Designing a minibinder against a Chromatiaceae DUF2760 protein

A lone phenylalanine is the only aromatic residue at this site on the target, a DUF2760 domain-containing protein from Chromatiaceae. Around it lies a largely helical surface of small and aliphatic side chains, mixed with polar and charged ones.

Target sequence: MAAPEPPLSRRIRLALKQAWRILVGPRPDAALELQQAHDQNARRGGQDAALQLLALLQREGRLVDFLQQDIADSDDATLGASARIVHNGCRRVLDEHLPLAPICQAPEGTRITLEPGFDANRLRPSGALVGEPPFTGTLIHPGWEVRAVRLPAPTPGHDPRIIAAAEVEL

Starting 76-residue minibinder: MEELLEIMKELIKVVAPKNRFYSALLRDAYRLVKNADDDDDDEIIDLYFDAFLHLYKKYLKKDAKKLKEIFKEFRR

Computed backbone of the complex, before any changes:
């Protein structure tokens, strides 16, 4: 003899109790506060990553020092020699943390055919677009794509707005 | 090597009040020479010597023949 199913009235009460839990879950203002906290945290994470990259470029290439100087009074030879040091250091940062590759492998000047459905985010046609794809044109810049993002974890207790500490010689 | 470090200190003293970026590069060059290691990249060393020579000529307005000889000895 199978056990009887619960009475219909009990099944209805259980269903209403579970519907009540769904309906009276977190208050709407609490849910909005949680969403706003998530959005703020994501924005701060992106800002901190940008500041971290600036700190890396300053540490390895002195990029901020270079950009903050008035170069109008510098002679070309001295400026060129110093700029090669900045270039070397900044290249190391990109190679280590944000390695780049061209989007298109073909040399500049190569004739390229843009097939129907080409990805406009990767290949940007310019000039007089006539008719329908396929379009044929000349590759004038291969584009750049970041192959990986390898930023170090934030240091606990570090203020990311301090991209380079002041240096005091004792 | 002490002679090279003293020339670098002299140049840093002259440049520091005049250009913050160049004095920072000269201090980097000073640390590179002071802490020289066989594992140091020759390309980086050459970049700093080239910048140092230009700054030496610009700010001390001296012939660089002796300085170039000192660099050759440092390079081994």
């Amino acid at each position: 003899m199978a056990a009887p199913e619960p009475p219909l009235s009990r099944r209805i009460r259980l269903a209403l109790k579970q519907a009540w839990r769904i309906l009276v879950g977190p208050r709407p203002d609490a849910a909005l506060e949680l969403q706003q906290a998530h959005d703020q945290n994501a924005r701060r994470g992106g800002q901190d990553a940008a500041l971290q990259l600036l700190a890396l470029l300053q540490r390895e290439g002195r990029l901020v020092d270079f950009l903050q100087q008035d170069i109008a009074d510098s002679d070309d030879a001295t400026l060129g020699a110093s700029a090669r040091i900045v270039h070397n250091g900044c290249r190391r940062v990109l190679d280590e943390h944000l390695p780049l590759a061209p989007i298109c492998q073909a040399p500049e000047g190569t004739r390229i055919t843009l097939e129907p459905g080409f990805d406009a985010n990767r290949l940007r046609p310019s000039g007089a677009l006539v008719g329908e794809p396929p379009f044929t044109g000349t590759l004038i810049h291969p584009g750049w794509e970041v192959r990986a993002v390898r930023l170090p974890a934030p240091t606990p207790g570090h203020d990311p707005r301090i991209i380079a500490a002041a240096e005091v010689e004792l | 090597m002490e002679e090279l470090l003293e020339i670098m200190k002299e140049l840093i003293k002259v440049v520091a009040p005049k250009n913050r970026f160049y004095s920072a590069l000269l201090r980097d060059a000073y640390r590179l020479v002071k802490n020289a290691d066989d594992d140091d990249d020759d390309e980086i060393i050459d970049l700093y010597f080239d910048a140092f020579l230009h700054l030496y000529k610009k700010y001390l307005k001296k012939d660089a023949k002796k300085l170039k000889e000192i660099f050759k000895e440092f390079r081994r």

Every structure and effect on binding described here is computed rather than measured. The binder's second helix lies against target Arg62, Phe66, Gln69 and Ser82, while its third follows the target from Asp75 to Asn88. Each variant is made from, and compared with, the best design so far, called the template.

1. p.Phe21Met + p.Ala24Met + p.Leu25Val is predicted to weaken binding. In binder helix 2, Met21 keeps the ring's contact with target Phe66 but loses Ser82 and Val86. Val25 leaves target Ser82 and only grazes Ile85, while Met24 meets Arg62 as alanine does. Thinner packing against the target helix is a likely cause.

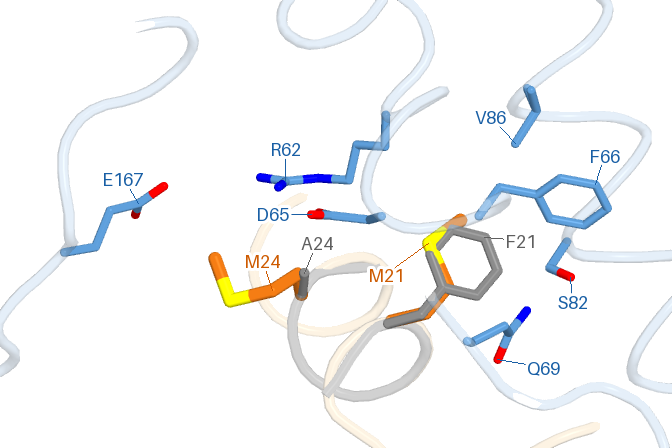
p.Phe21Met + p.Ala24Met near target Arg62, Phe66 and Val86, with old side chains gray, new ones orange and target residues blue. Dashes in these pictures mark polar contacts in a single prediction; only those that persist from model to model count as bonds in the text.

2. p.Tyr22Phe is expected to hurt. The binder's ring still rests on target Thr78 and Ser82, but without its hydroxyl it cannot hydrogen-bond to Ser74 in the adjoining loop. That bond seems useful in this template.

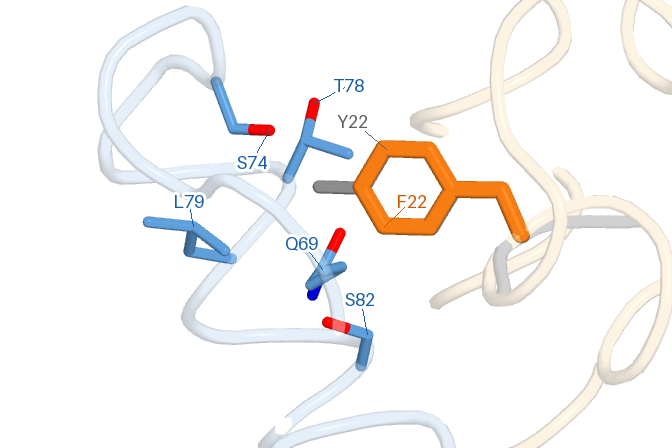
p.Tyr22Phe beside target Ser74, Thr78 and Ser82.

3. With p.Tyr22Trp, the design is predicted to bind much more weakly. No reliable bound structure emerges, so it is only an inference that the indole is too bulky for tyrosine's place among target Ser74, Thr78 and Ser82.

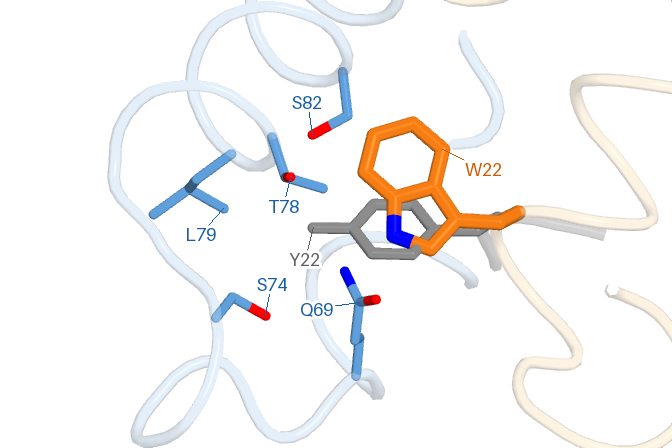
p.Tyr22Trp with target Ser74, Thr78 and Leu79.

4. p.Phe21Met + p.Asp28Glu + p.Arg31His is expected to hurt badly. These helix 2 changes remove the ring on target Phe66, lengthen the acid paired with target Arg62 and replace a positive charge near that arginine. The complex is too uncertain to show which matters most.

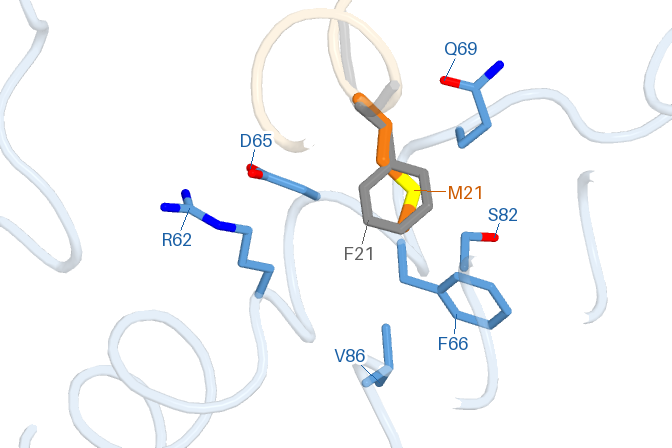
p.Phe21Met among target Asp65, Phe66 and Gln69.

5. p.Tyr22Asn + p.Ala24Val + p.Tyr48Arg is predicted to weaken binding. The binder gives up rings that cover target Thr78, Ser82 and Ile85, and adds a branched side chain beside Arg62. Lost aromatic packing could explain it, though the new contacts cannot be placed reliably.

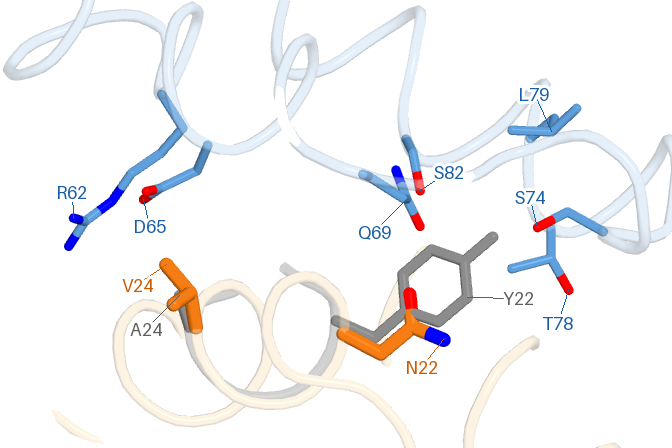
p.Tyr22Asn + p.Ala24Val near target Arg62, Ser74 and Thr78.

6. For p.Phe21Ser + p.Arg31Asp + p.Ile44Met, the prediction is weaker binding, with no dependable model of the complex. Binder Asp31 could in principle complement target Arg62, and Ile44 is peripheral to begin with. Serine's inability to fill the space against target Phe66 and Val86 is the likelier problem.

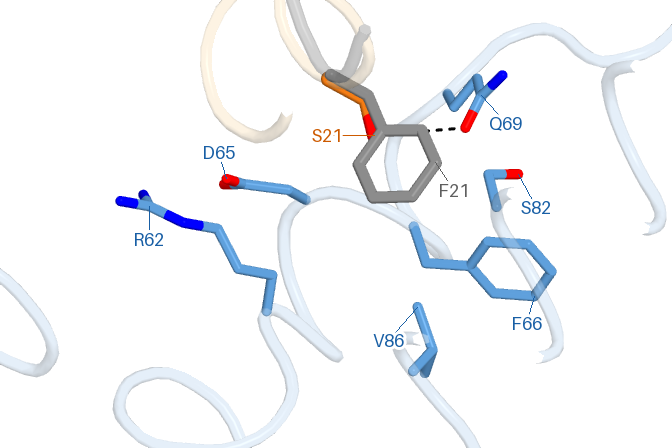
p.Phe21Ser with target Phe66, Ser82 and Val86.

7. p.Asn19Leu is expected to hurt. In the binder loop before helix 2, asparagine hydrogen-bonds to target Gln69, which leucine merely brushes. The backbones of binder Arg20 and Phe21 now bond to that glutamine, apparently without making up the difference.

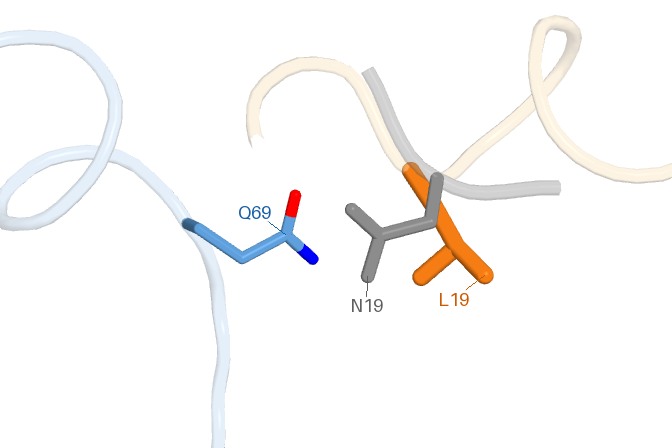
p.Asn19Leu beside target Gln69.

8. The variant p.Leu25Val + p.Arg27Gln + p.Leu47Ile is predicted to bind more weakly. The template's leucines lie on target Ser82, Arg84, Ile85 and Asn88, and its Arg27 just reaches target Glu169. Beta-branched replacements may suit these helices less well, but the new arrangement is too uncertain to tell.

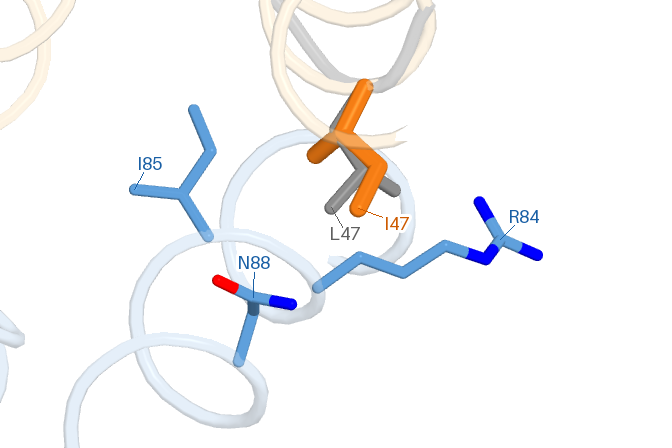
p.Leu47Ile near target Arg84, Ile85 and Asn88.

9. p.Tyr48His + p.Leu55Ile + p.Lys58Glu is predicted to strengthen binding greatly, and this becomes the template. Along binder helix 3, His48 stays on target Ile85, while Ile55 draws back from Thr78. Glu58 trades lysine's salt bridge with target Asp75 for hydrogen bonds to that residue's backbone and to Thr78. These may outweigh having two acids close together, although no change is tested alone. Elsewhere, target Gln69 now hydrogen-bonds to the backbone of binder Arg20 instead of to Asn19.

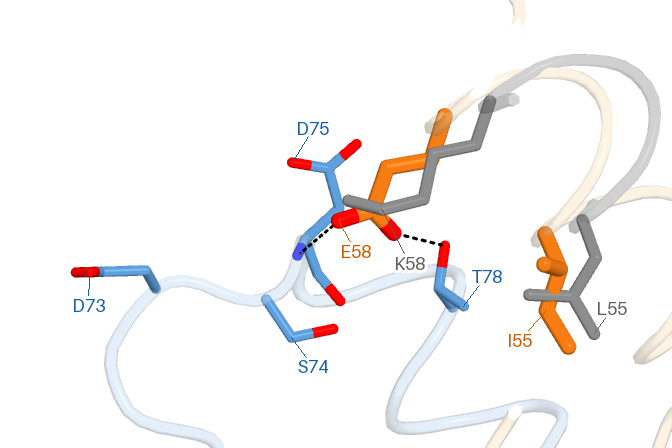
p.Leu55Ile + p.Lys58Glu with target Ser74, Asp75 and Thr78.

10. p.Tyr22Ile + p.Ala24Asp + p.Glu58Thr is expected to hurt severely. Binder Ile22 retains target Thr78 but loses Ser74 and Ser82, and Asp24 brings a negative charge close to target Asp65. The short Thr58 makes none of glutamate's hydrogen bonds. Any of these could contribute.

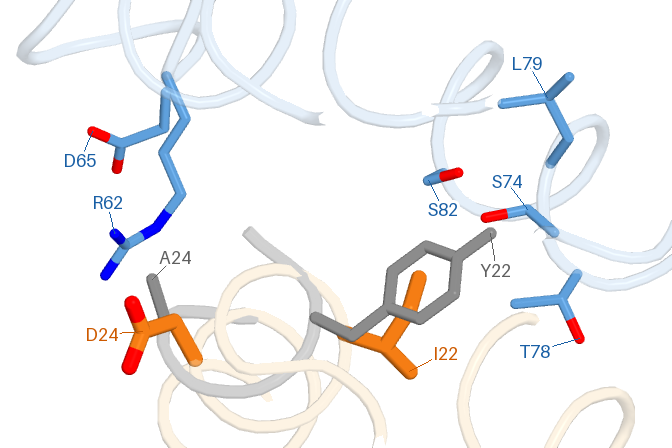
p.Tyr22Ile + p.Ala24Asp near target Asp65, Ser74 and Thr78.

11. With p.Phe21His + p.Asp28Ser + p.Leu47Tyr, predicted binding is far weaker. Binder His21 hydrogen-bonds to target Gln69 but leaves Ser82 and Val86, and Ser28 reduces the salt bridge with target Arg62 to a hydrogen bond. Tyr47 keeps leucine's partners. The losses apparently outweigh a new salt bridge from binder Asp50 to target Arg84.

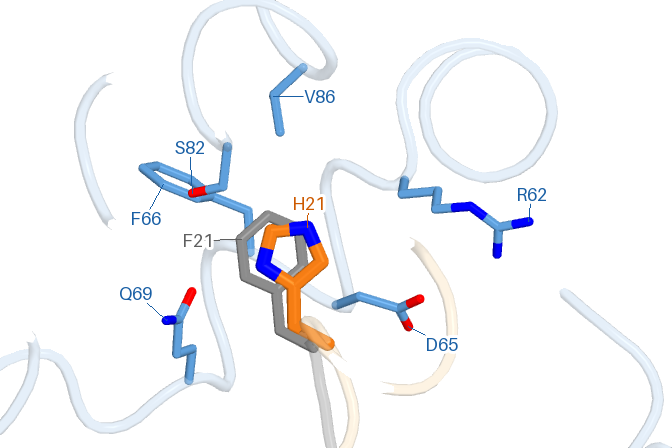
p.Phe21His among target Phe66, Gln69 and Val86.

12. p.Asn19Ser + p.Tyr22His + p.Ile44Asn is predicted to weaken binding. Binder Ser19 hydrogen-bonds to target Gln69 and Asn44 stays peripheral, but His22 loses target Ser74 and Ser82. Hydrogen bonds from binder Arg20 to target Gln69 and from binder Glu58 to target Asp75 also disappear, so the cost may be spread out.

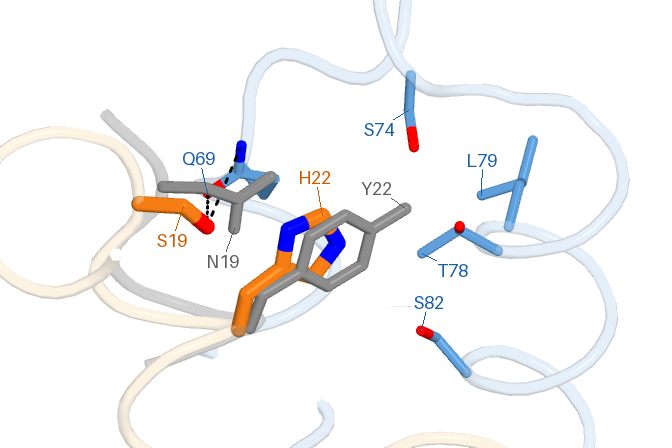
p.Asn19Ser + p.Tyr22His beside target Gln69, Ser74 and Thr78.

13. p.Tyr22Phe, now on the updated template, is expected to leave binding about the same and is not kept. The hydrogen bond to target Ser74 goes again, but this time the ring lies against Ser74 and Leu79 as well as Thr78 and Ser82. That broader packing may compensate, a reminder that a change's effect depends on its background.

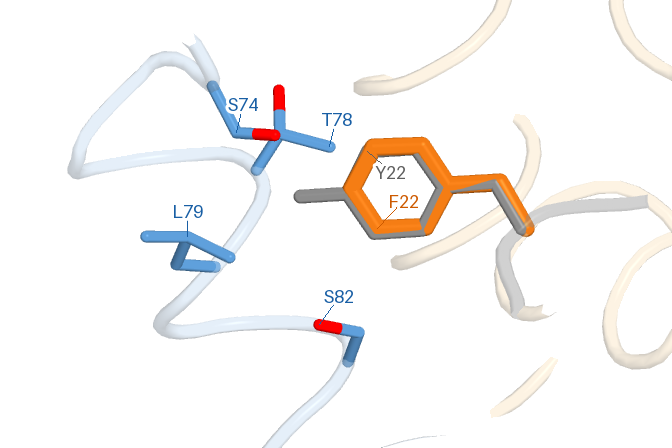
p.Tyr22Phe with target Ser74, Thr78, Leu79 and Ser82.

14. p.Phe21Leu + p.Arg31Lys + p.Ala51Leu makes little predicted difference, so the template stands. Binder Leu21 loses target Ser82 and Val86, while Leu51 extends beyond Ala81 to Ser82 and Ile85. Lys31 keeps a salt bridge with target Glu167 and avoids Arg62. With neighbouring contacts also shifting, gains and losses may cancel.

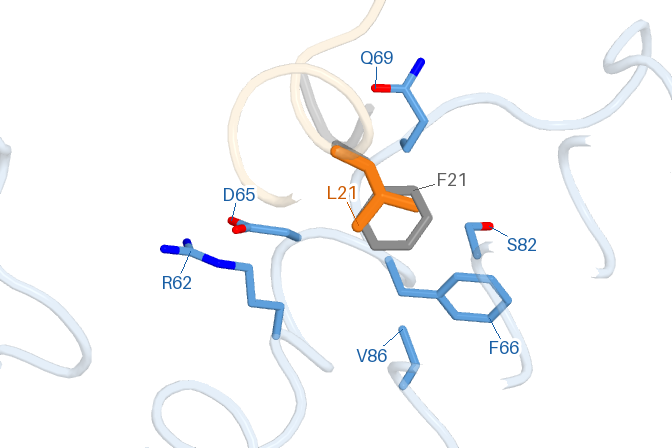
p.Phe21Leu near target Phe66, Ser82 and Val86.

15. p.Ile55Glu is expected to hurt greatly. Either side chain only skims target Thr78, so direct contacts explain little. However, binder Glu58 loses its hydrogen bond to the backbone of target Asp75, suggesting that another acid unsettles this already negative corner.

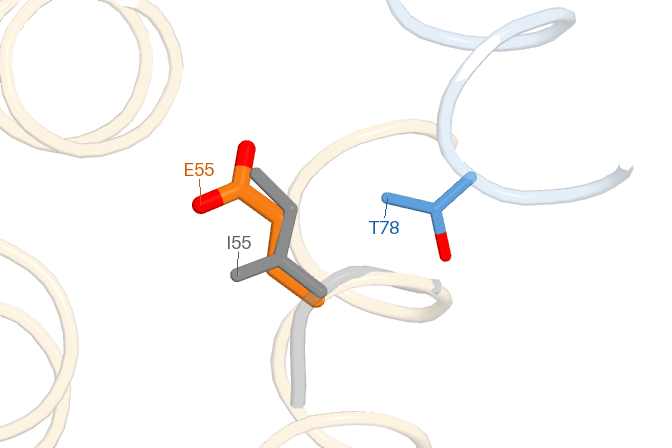
p.Ile55Glu beside target Thr78.

16. With p.Arg20Phe, the design is predicted to bind more tightly and becomes the template. At the start of binder helix 2, arginine offers only a backbone hydrogen bond to target Gln69. Phenylalanine preserves it and lays its ring across target Asp65, Gln68 and Gln69. Even polar side chains have carbon surfaces, and covering them probably supplies the gain.

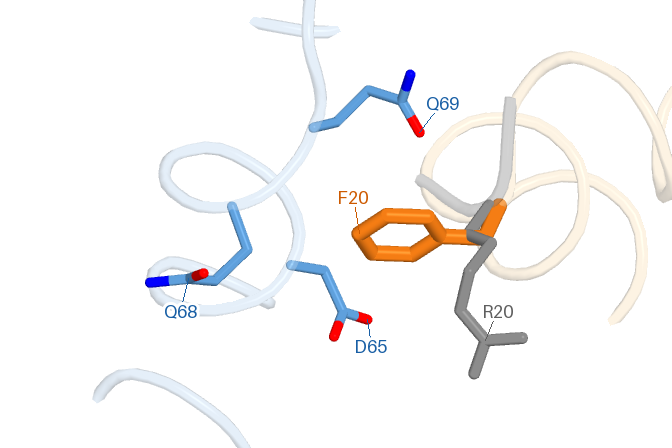
p.Arg20Phe with target Asp65, Gln68 and Gln69.

17. p.Tyr22Gln + p.Asp28Trp + p.His54Asn is predicted to weaken binding sharply. The binder loses its ring by target Ser74, the acid paired with Arg62, and the histidine covering Ala77, Thr78 and Ala81. Without a trustworthy bound structure, the new contacts are unknown and no single cause stands out.

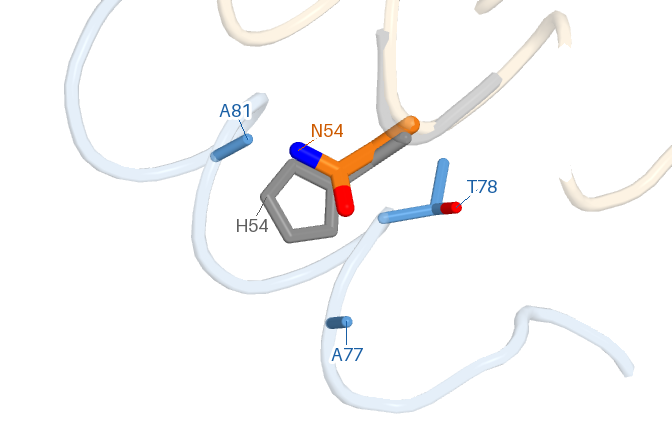
p.His54Asn near target Ala77, Thr78 and Ala81.

18. p.Leu25Phe is expected to hurt a great deal. The binder's new ring keeps leucine's contacts with target Ser82 and Ile85 and adds Arg62 and Val86, so the contacts do not explain the result. Crowding in the middle of the interface is one possibility.

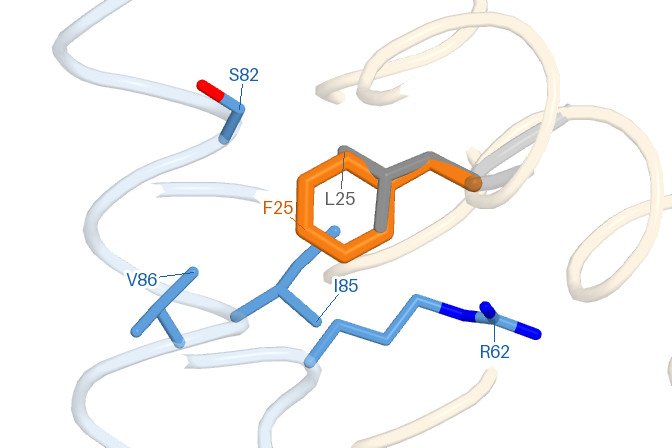
p.Leu25Phe among target Arg62, Ser82, Ile85 and Val86.

The best design overall is variant 16, carrying p.Arg20Phe + p.Tyr48His + p.Leu55Ile + p.Lys58Glu. It is predicted to bind far more tightly than the starting design, and its interface is modelled with confidence.

Final sequence: MEELLEIMKELIKVVAPKNFFYSALLRDAYRLVKNADDDDDDEIIDLHFDAFLHIYKEYLKKDAKKLKEIFKEFRR

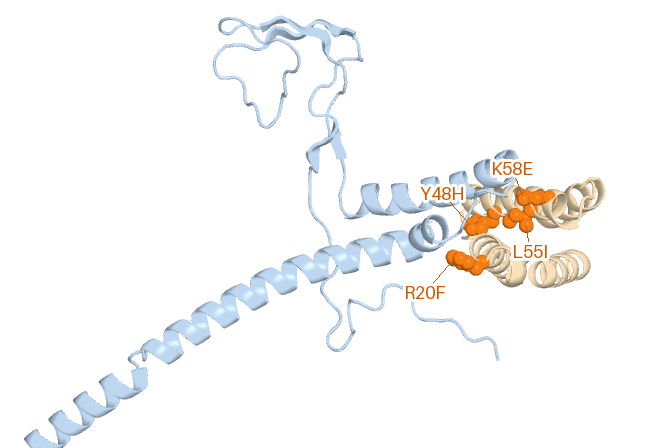
The final complex, with the target pale blue, the binder pale orange and side chains that differ from the start as orange spheres.

The predictions favor a run of aromatic residues at the start of binder helix 2: Phe20 over target Asp65, Gln68 and Gln69, Phe21 reaching Phe66 and Val86, and Tyr22 against Ser74, Thr78 and Ser82. Phenylalanine can serve at position 22 in one background, and leucine at 21 alongside other changes. Further along, they favor Leu25 on target Ile85 and Asp28 paired with target Arg62.

On binder helix 3, the preferred combination is His48, Ile55 and Glu58, with the glutamate hydrogen-bonded to target Thr78 and the Asp75 backbone. Binder Leu47, Ala51 and His54 line the target helix. Support for most of these choices, as for Asp28, comes from combined changes.

The predictions argue against oversized rings such as Trp22 or Phe25, an extra acid at binder position 55, and leucine in place of Asn19. Variants with smaller polar residues at 21 or 22 also consistently fare worse.